# Minibinder variants against the Lactiplantibacillus acetoin transport repressor

The target is the GntR-family acetoin transport repressor from Lactiplantibacillus.

Target sequence: MPFATNGAPYYEQLVMQIKQQIVQEVLRPGDQLPSIRAMASEMHLNPNTVSKAYQILEHQRAVYTVKGRGTFVSESSQIATDSNAVDDLQTRLQSLLTEAQFLGISAQQVQAWVTTAYQKGESRDEYPS

Starting binder sequence: SEFEREARRLLEEVARMSPEERERLLRALPEIFRRAGPESAGQRFFLGQALLDRVEAEARAAQ

Predicted complex (target, then binder):
């Protein structure tokens, strides 16, 4: 399983994988996530790890649970924006930018990374272009 | 399903794609997966993750 063993806790890594698919629109509003059991089996994780990841996502309103039916991706208008979460994200980004400067990565290179990252989630009329 | 066959074909083809073709694939992913209905959510997630991981790995190998 491609989870980093010396990195963040596995539940955090799973949260980020699910968010990546939402941002890239691989998972869209109304799409169902795998059951906790199916996800745990496929990713070789403890079911409690998956349950924790799903609880975090639900707390952030990225997903919602319908009893007896499963867990689904929320409408984007329902995703909560927390000013503390935004501030924390900005602080973490500043630390990464300091590391980038230490490695000799220019602001122009960072700007190019940002442009590319934000284009991947956009809908386009053309295929492939 | 038709979606599963297309996704598997793309997984096999990514290694032969140019960097530009892979970038276009990433931009097209939402449309490609839009064809899948809710009943394929589990397979969509696992195939989607495999595809994203493969494209990312090929992009890193090219650097």
């Amino acid at each position: 399983m491609p989870f980093a063993t010396n990195g963040a806790p596995y539940y955090e890594q799973l949260v980020m994988q699910i968010k990546q698919q939402i941002v890239q629109e691989v998972l869209r509003p109304g799409d169902q996530l795998p059951s906790i059991r199916a996800m745990a089996s496929e990713m070789h994780l403890n079911p409690n790890t998956v349950s924790k990841a799903y609880q975090i996502l639900e707390h952030q309103r990225a997903v919602y649970t319908v009893k007896g039916r499963g867990t689904f991706v929320s409408e984007s208008s329902q995703i909560a924006t927390d000013s503390n979460a935004v501030d924390d994200l900005q602080t973490r980004l500043q630390s990464l930018l300091t590391e980038a400067q230490f490695l000799g990565i220019s602001a122009q290179q960072v700007q190019a990374w940002v442009t590319t990252a934000y284009q991947k989630g956009e809908s386009r009329d053309e295929y492939p272009s | 399903s038709e979606f599963e066959r297309e996704a598997r074909r793309l997984l096999e083809e990514v290694a032969r794609m140019s960097p530009e073709e892979r970038e276009r694939l990433l931009r097209a992913l939402p449309e490609i997966f839009r064809r899948a209905g809710p009943e394929s959510a589990g397979q969509r997630f696992f195939l989607g993750q495999a595809l994203l991981d493969r494209v990312e790995a090929e992009a890193r190998a090219a650097q």

All structures and binding outcomes here are computed predictions, not measurements.

## Round 1: Gln49 to Leu

Binder Gln49, in helix 3, lies against target Gln17 and hydrogen-bonds to target Gln21. The swap to Leu is predicted to be unfavorable relative to the starting design. The variant has no reliable docked position, plausibly because leucine's nonpolar side chain cannot make that hydrogen bond.

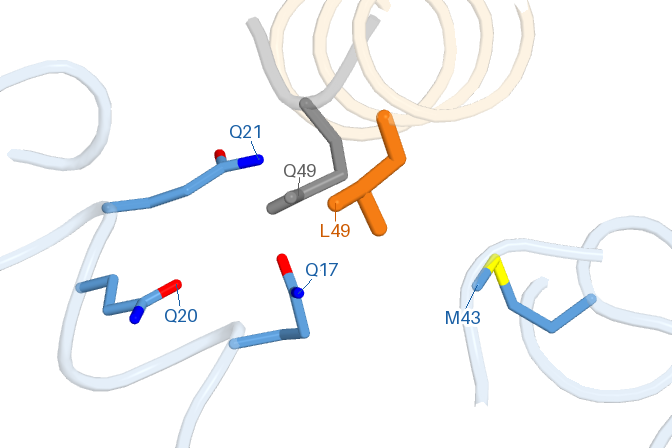
Gln49 to Leu, with the old side chain gray, the new one orange, and target Gln17, Gln20, Gln21 and Met43 blue. These views use one predicted model apiece and draw its polar contacts as dashes; the discussion ignores those that don't recur across predictions.

## Round 2: Ile32 to Phe, Gly37 to Ser

Neither binder Ile32 in helix 2 nor Gly37 in the following loop keeps steady contact with the target. With both swaps in place, the binder roughly matches the starting design in predicted binding. The new residues also stay off the interface, which probably explains why. Neither is kept.

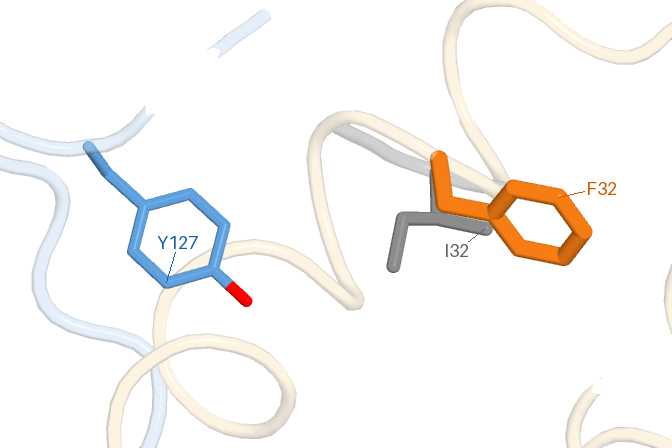
Ile32 to Phe, shown with target Tyr127.

## Round 3: Leu26 to Asp

Binder Leu26, in helix 2, grazes target Gln24 and Lys120. The change to Asp seems to hurt predicted binding. No dependable pose emerges, and such light contacts explain little, though aspartate's low helix propensity may contribute.

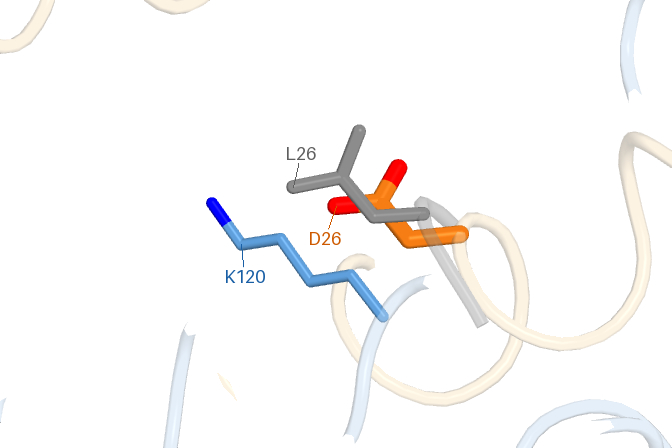
Leu26 to Asp, overlaid on the earlier design's pose, with target Lys120.

## Round 4: Leu29 to Glu

Binder Leu29, in helix 2, brushes target Val26. The prediction marks the Glu variant as probably a worse binder. Its placement is uncertain, perhaps because a charged group sits poorly beside the target's nonpolar valine.

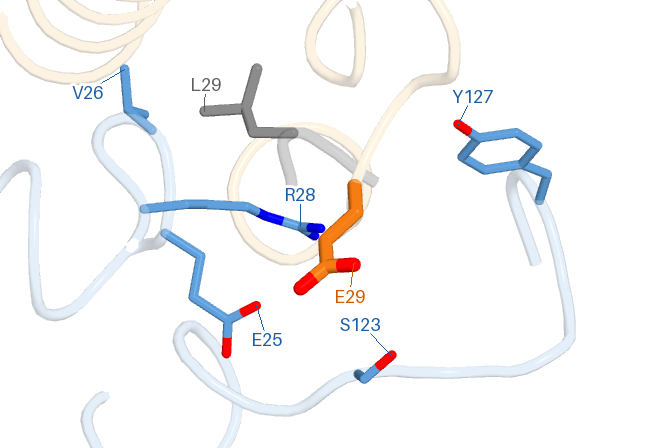
Leu29 to Glu, overlaid on the earlier design's pose, with target Glu25, Val26 and Arg28.

## Round 5: Pro30 to Gln

Binder Pro30, in helix 2, rests against target Glu25. When it becomes Gln, predicted affinity falls. The model finds no convincing complex; the compact, rigid ring may fit here better than a long polar side chain.

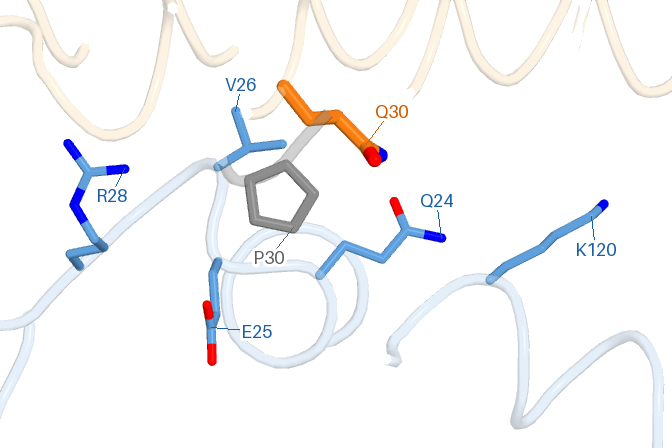
Pro30 to Gln, with target Gln24, Glu25 and Val26.

## Round 6: Glu31 to Met, Ala41 to His, Phe45 to Gln

Binder Glu31, in helix 2, has no steady target partner. In helix 3, Ala41 grazes target Gln32, while Phe45 nestles among target Ile18, Gln21, Met39 and Met43 and makes a backbone hydrogen bond with that glutamine. The three swaps are predicted to be strongly unfavorable.

No reliable pose remains. Putting a polar amide into a largely hydrophobic pocket is a likely cause, but this round does not separate the swaps.

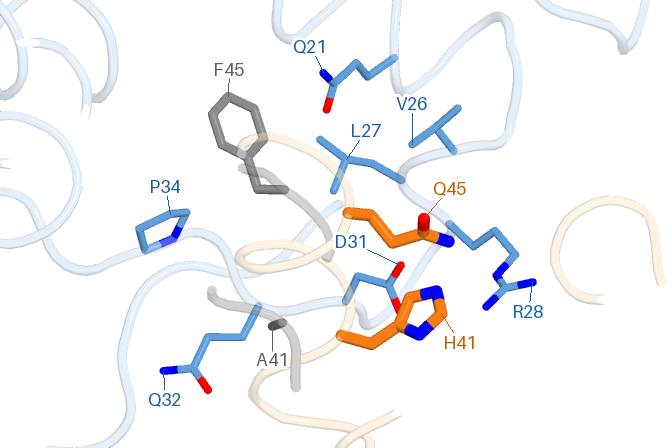
Phe45 to Gln and Ala41 to His, with target Gln21, Leu27, Gln32 and Pro34.

## Round 7: Phe45 to Leu

Binder Phe45, in that same pocket, now changes alone. With Leu in place, the binder is predicted to underperform the starting design. It cannot be placed with confidence, suggesting that the pocket needs the ring's size and shape as well as its hydrophobicity.

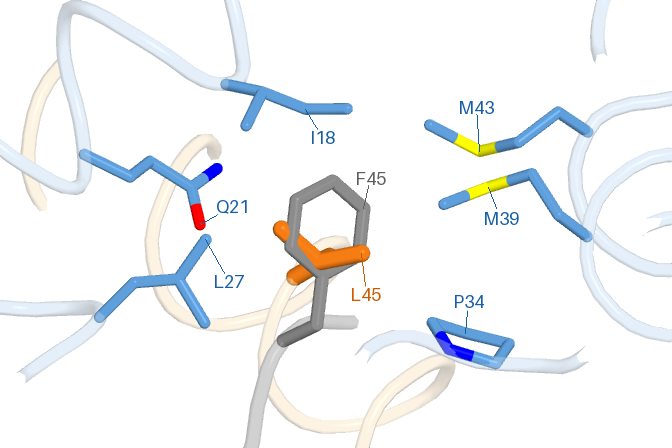
Phe45 to Leu, with target Ile18, Gln21, Met39 and Met43.

## Round 8: Arg34 to Glu, Gln49 to Asn

Binder Arg34, in helix 2, lies against the like-charged target Arg28, and binder Gln49 engages target Gln17 and Gln21. The paired change seems to hurt predicted binding, and no trustworthy pose results. The charge reversal looks complementary, but the shorter Asn may fail to reach target Gln21. Either swap could be responsible.

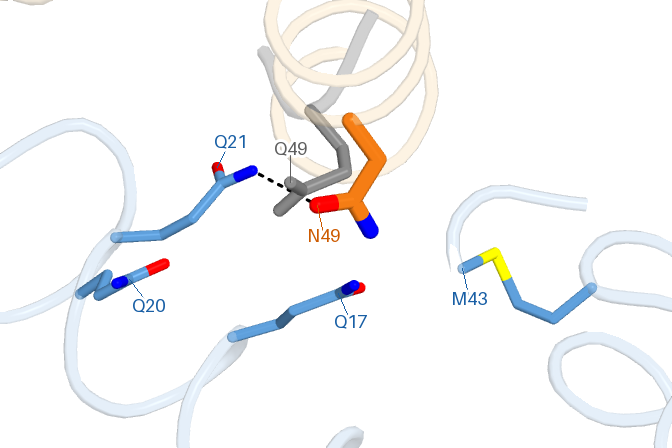
Gln49 to Asn, with target Gln17, Gln20, Gln21 and Met43.

## Round 9: Leu26 to Val, Ala28 to Asn, Arg44 to Ala

In binder helix 2, Leu26 skims target Gln24 and Lys120, and Ala28 has no lasting contact. Arg44, in helix 3, forms a salt bridge with target Asp31. The prediction reads as probably a better binder, and this becomes the best design so far, with all three swaps carried forward.

Binder Val26 settles against target Gln24, while Asn28 and Ala44 make no steady contact. The pose shifts, bringing binder Pro30 onto target Val26, binder Ala41 onto target Pro34 and binder Phe45 onto target Leu14. This added packing may outweigh the lost salt bridge, though no single swap can be credited.

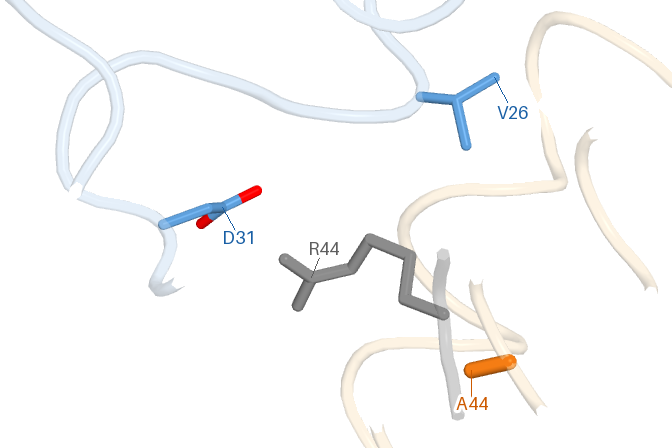
Arg44 to Ala, with target Val26 and Asp31.

## Round 10: Leu25 to Phe, Glu39 to Ser, Gly42 to Ala

Binder Leu25 in helix 2 and Glu39 in the loop lack steady target contacts. Gly42, in helix 3, lightly touches target Pro34, Ala38 and Glu42. Through these swaps, predicted affinity falls below that of the best design so far.

Binder Ala42 packs against all three of those target residues, while Phe25 and Ser39 stay unengaged. The contacts do not explain the decline.

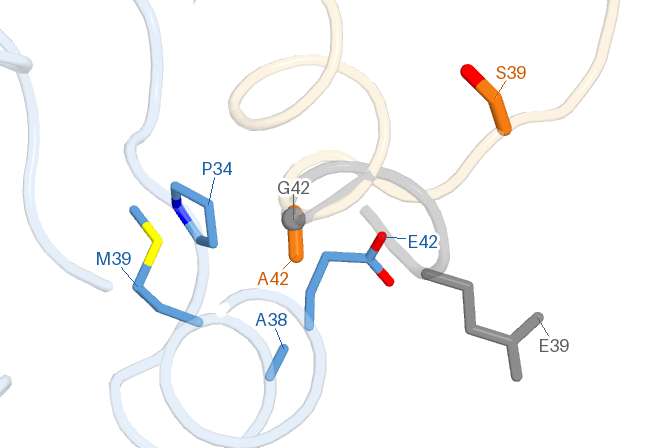
Gly42 to Ala and Glu39 to Ser, with target Pro34, Ala38, Met39 and Glu42.

## Round 11: Glu20 to Lys, Ala41 to Gly, Leu52 to Ile

Binder Glu20, in helix 2, is off the interface. In helix 3, Ala41 rests on target Pro34, and Leu52 on target Gln20, Gln21 and Gln24. The combination is computed to be unfavorable.

Binder Lys20 finds no steady partner, Ile52 keeps the three glutamines, and Gly41 only grazes the proline. Target Leu27 loses binder Phe45 and gains binder Phe33. Glycine's missing methyl group and greater flexibility may matter, but its effect is not isolated.

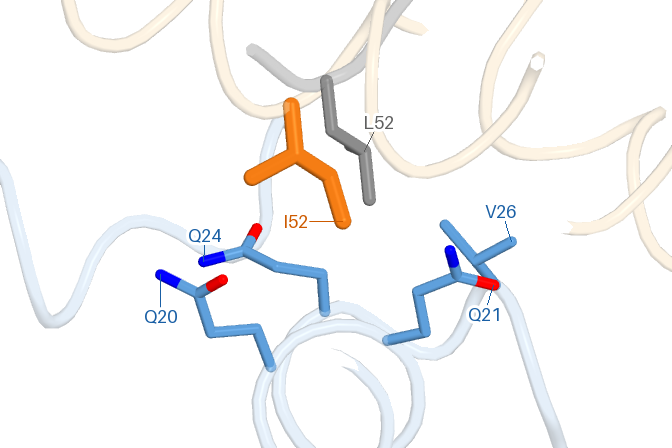
Leu52 to Ile, with target Gln20, Gln21, Gln24 and Val26.

## Round 12: Glu23 to Ala, Gln43 to Val, Leu52 to Tyr

Binder Glu23, in helix 2, has no steady contact. In helix 3, Gln43 brushes target Glu42, and Leu52 lies on target Gln20, Gln21 and Gln24. With these swaps in place, the binder is predicted to fall far short of the best design so far. No credible pose appears. Tyrosine may crowd the glutamines, or valine may weaken the helix.

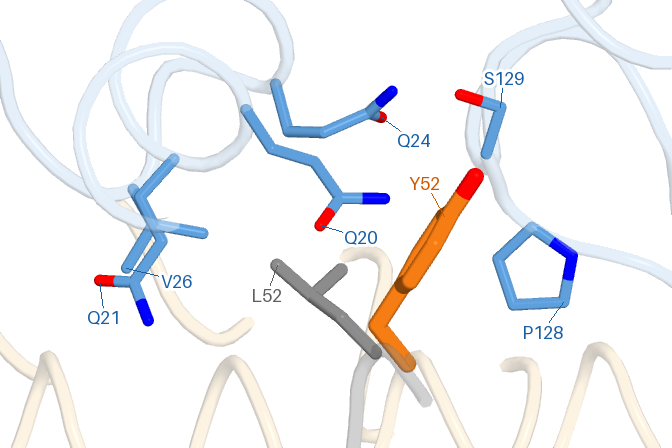
Leu52 to Tyr, with target Gln20, Gln21 and Gln24.

## Round 13: Phe45 to Val

Binder Phe45 now contacts target Leu14, Gln17, Ile18, Gln21, Leu27, Met39 and Met43, and retains its backbone hydrogen bond. The change to Val seems to hurt predicted binding badly. The variant docks unreliably; small, branched valine probably leaves much of the pocket empty, consistent with the milder loss for leucine.

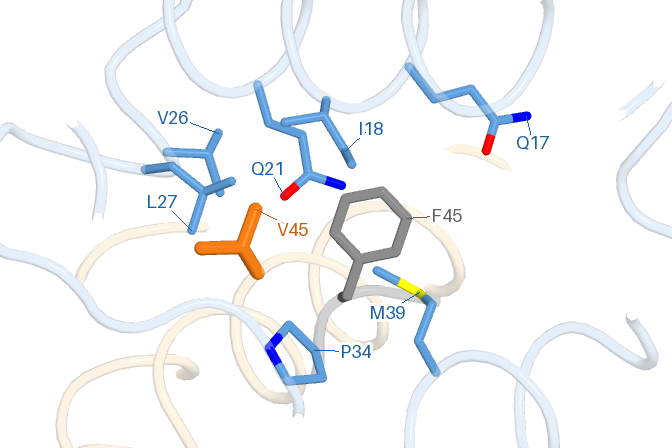
Phe45 to Val, overlaid on the earlier design's pose, with target Ile18, Gln21, Leu27 and Met39.

## Round 14: Phe33 to Val

Binder Phe33, in helix 2, only skims target Val26 in the best design so far. The Val variant is modelled as probably a better binder and is carried forward. Binder Val33 packs against that target valine, suggesting that a compact hydrophobic group fits this spot more easily than a ring.

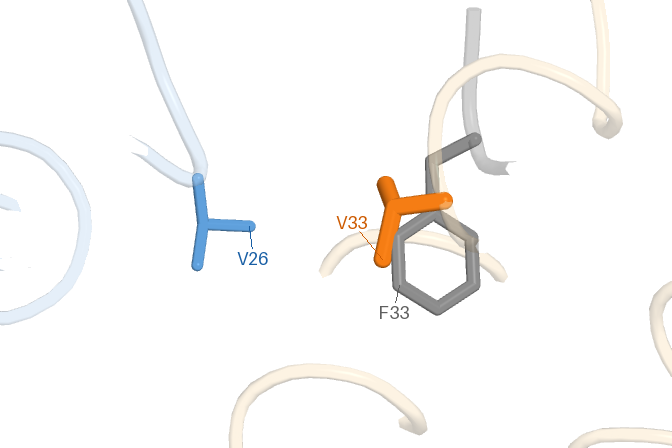
Phe33 to Val, with target Val26.

## Round 15: Gly42 to Ala, Ala44 to Arg

In binder helix 3, Gly42 grazes target Pro34, Ala38 and Glu42, while Ala44 has no steady partner. With the binder modified at both positions, predicted affinity rises sharply, and both swaps are kept.

Binder Ala42 sits on target Pro34. The restored Arg44 forms a salt bridge with target Asp31 and hydrogen-bonds to the backbone of target Val26, despite the like charge of target Arg28 nearby.

The pose shifts too. Binder Val26 gains a backbone hydrogen bond with target Gln24, and binder Arg27 meets target Gln119 and bonds backbone to backbone with target Gly121. Binder Arg34 loses a salt bridge to target Asp31, and binder Ala41 and Gln43 stop packing against target Pro34 and Glu42, respectively.

The new polar bonds plausibly help. However, Ala42 also appears in a losing variant and Arg44 is removed in a winning one, so the benefit probably depends on context.

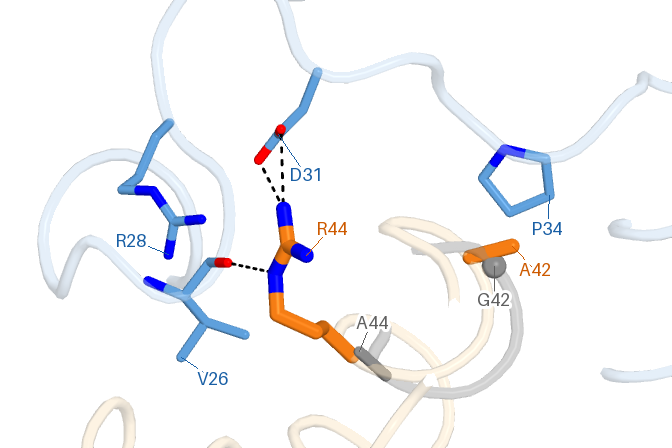
Ala44 to Arg and Gly42 to Ala, with the old binder overlaid on the new pose, beside target Val26, Arg28, Asp31 and Pro34.

## Round 16: Leu29 to Ala, Phe45 to Val, Leu52 to His

Binder Leu29 rests on target Val26, and binder Leu52 on target Gln20. Binder Phe45 sits among target Ile18, Gln21, Leu27 and Met39. The swaps are predicted to be strongly unfavorable and are not kept. No dependable complex forms, probably because three hydrophobic contacts shrink or turn polar together. Val45 alone already causes a large predicted loss in round 13.

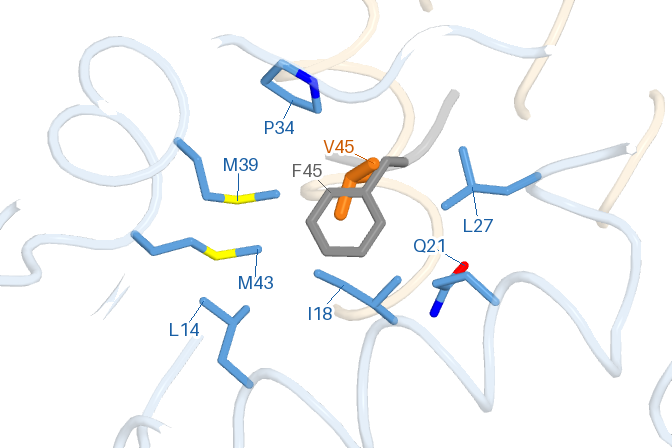
Phe45 to Val, with target Ile18, Gln21, Leu27 and Met39.

## The overall best design

The round 15 design ranks highest, with predicted binding far better than the start. It carries Leu26 to Val, Ala28 to Asn, Phe33 to Val and Gly42 to Ala, and its interface is modelled with confidence.

Final binder sequence: SEFEREARRLLEEVARMSPEERERLVRNLPEIVRRAGPESAAQRFFLGQALLDRVEAEARAAQ

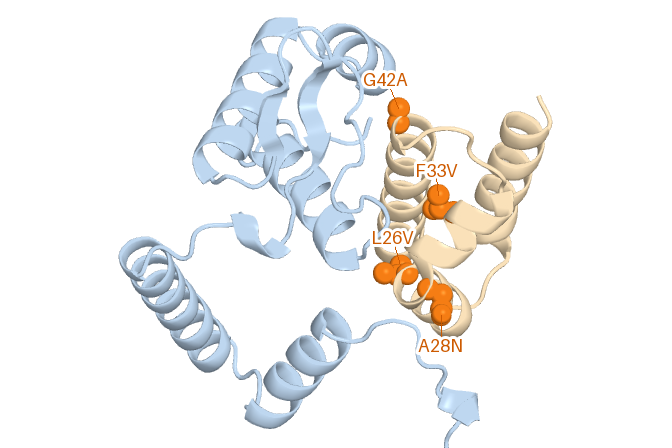
The whole final complex, with the target pale blue, the binder pale orange, and side chains that differ from the start as orange spheres.

## What this target wants from a binder

In binder helix 3, the predictions favor a large aromatic anchor, Phe45, in the pocket of target Ile18, Gln21, Leu27 and Met39. They also favor Gln49, long and polar enough to hydrogen-bond to target Gln21. Small Ala42 on target Pro34 and positive Arg44 at target Asp31 are supported as a pair. Leucine is preferred at position 52, though only combined swaps test it.

In binder helix 2, they favor modest nonpolar side chains, Val26, Leu29, Pro30 and Val33, along the target stretch from Gln24 to Val26.

On the binder, the predictions argue against acidic residues at 26 or 29, glutamine at 30, a shorter or nonpolar side chain at 49 and, above all, a smaller one at 45.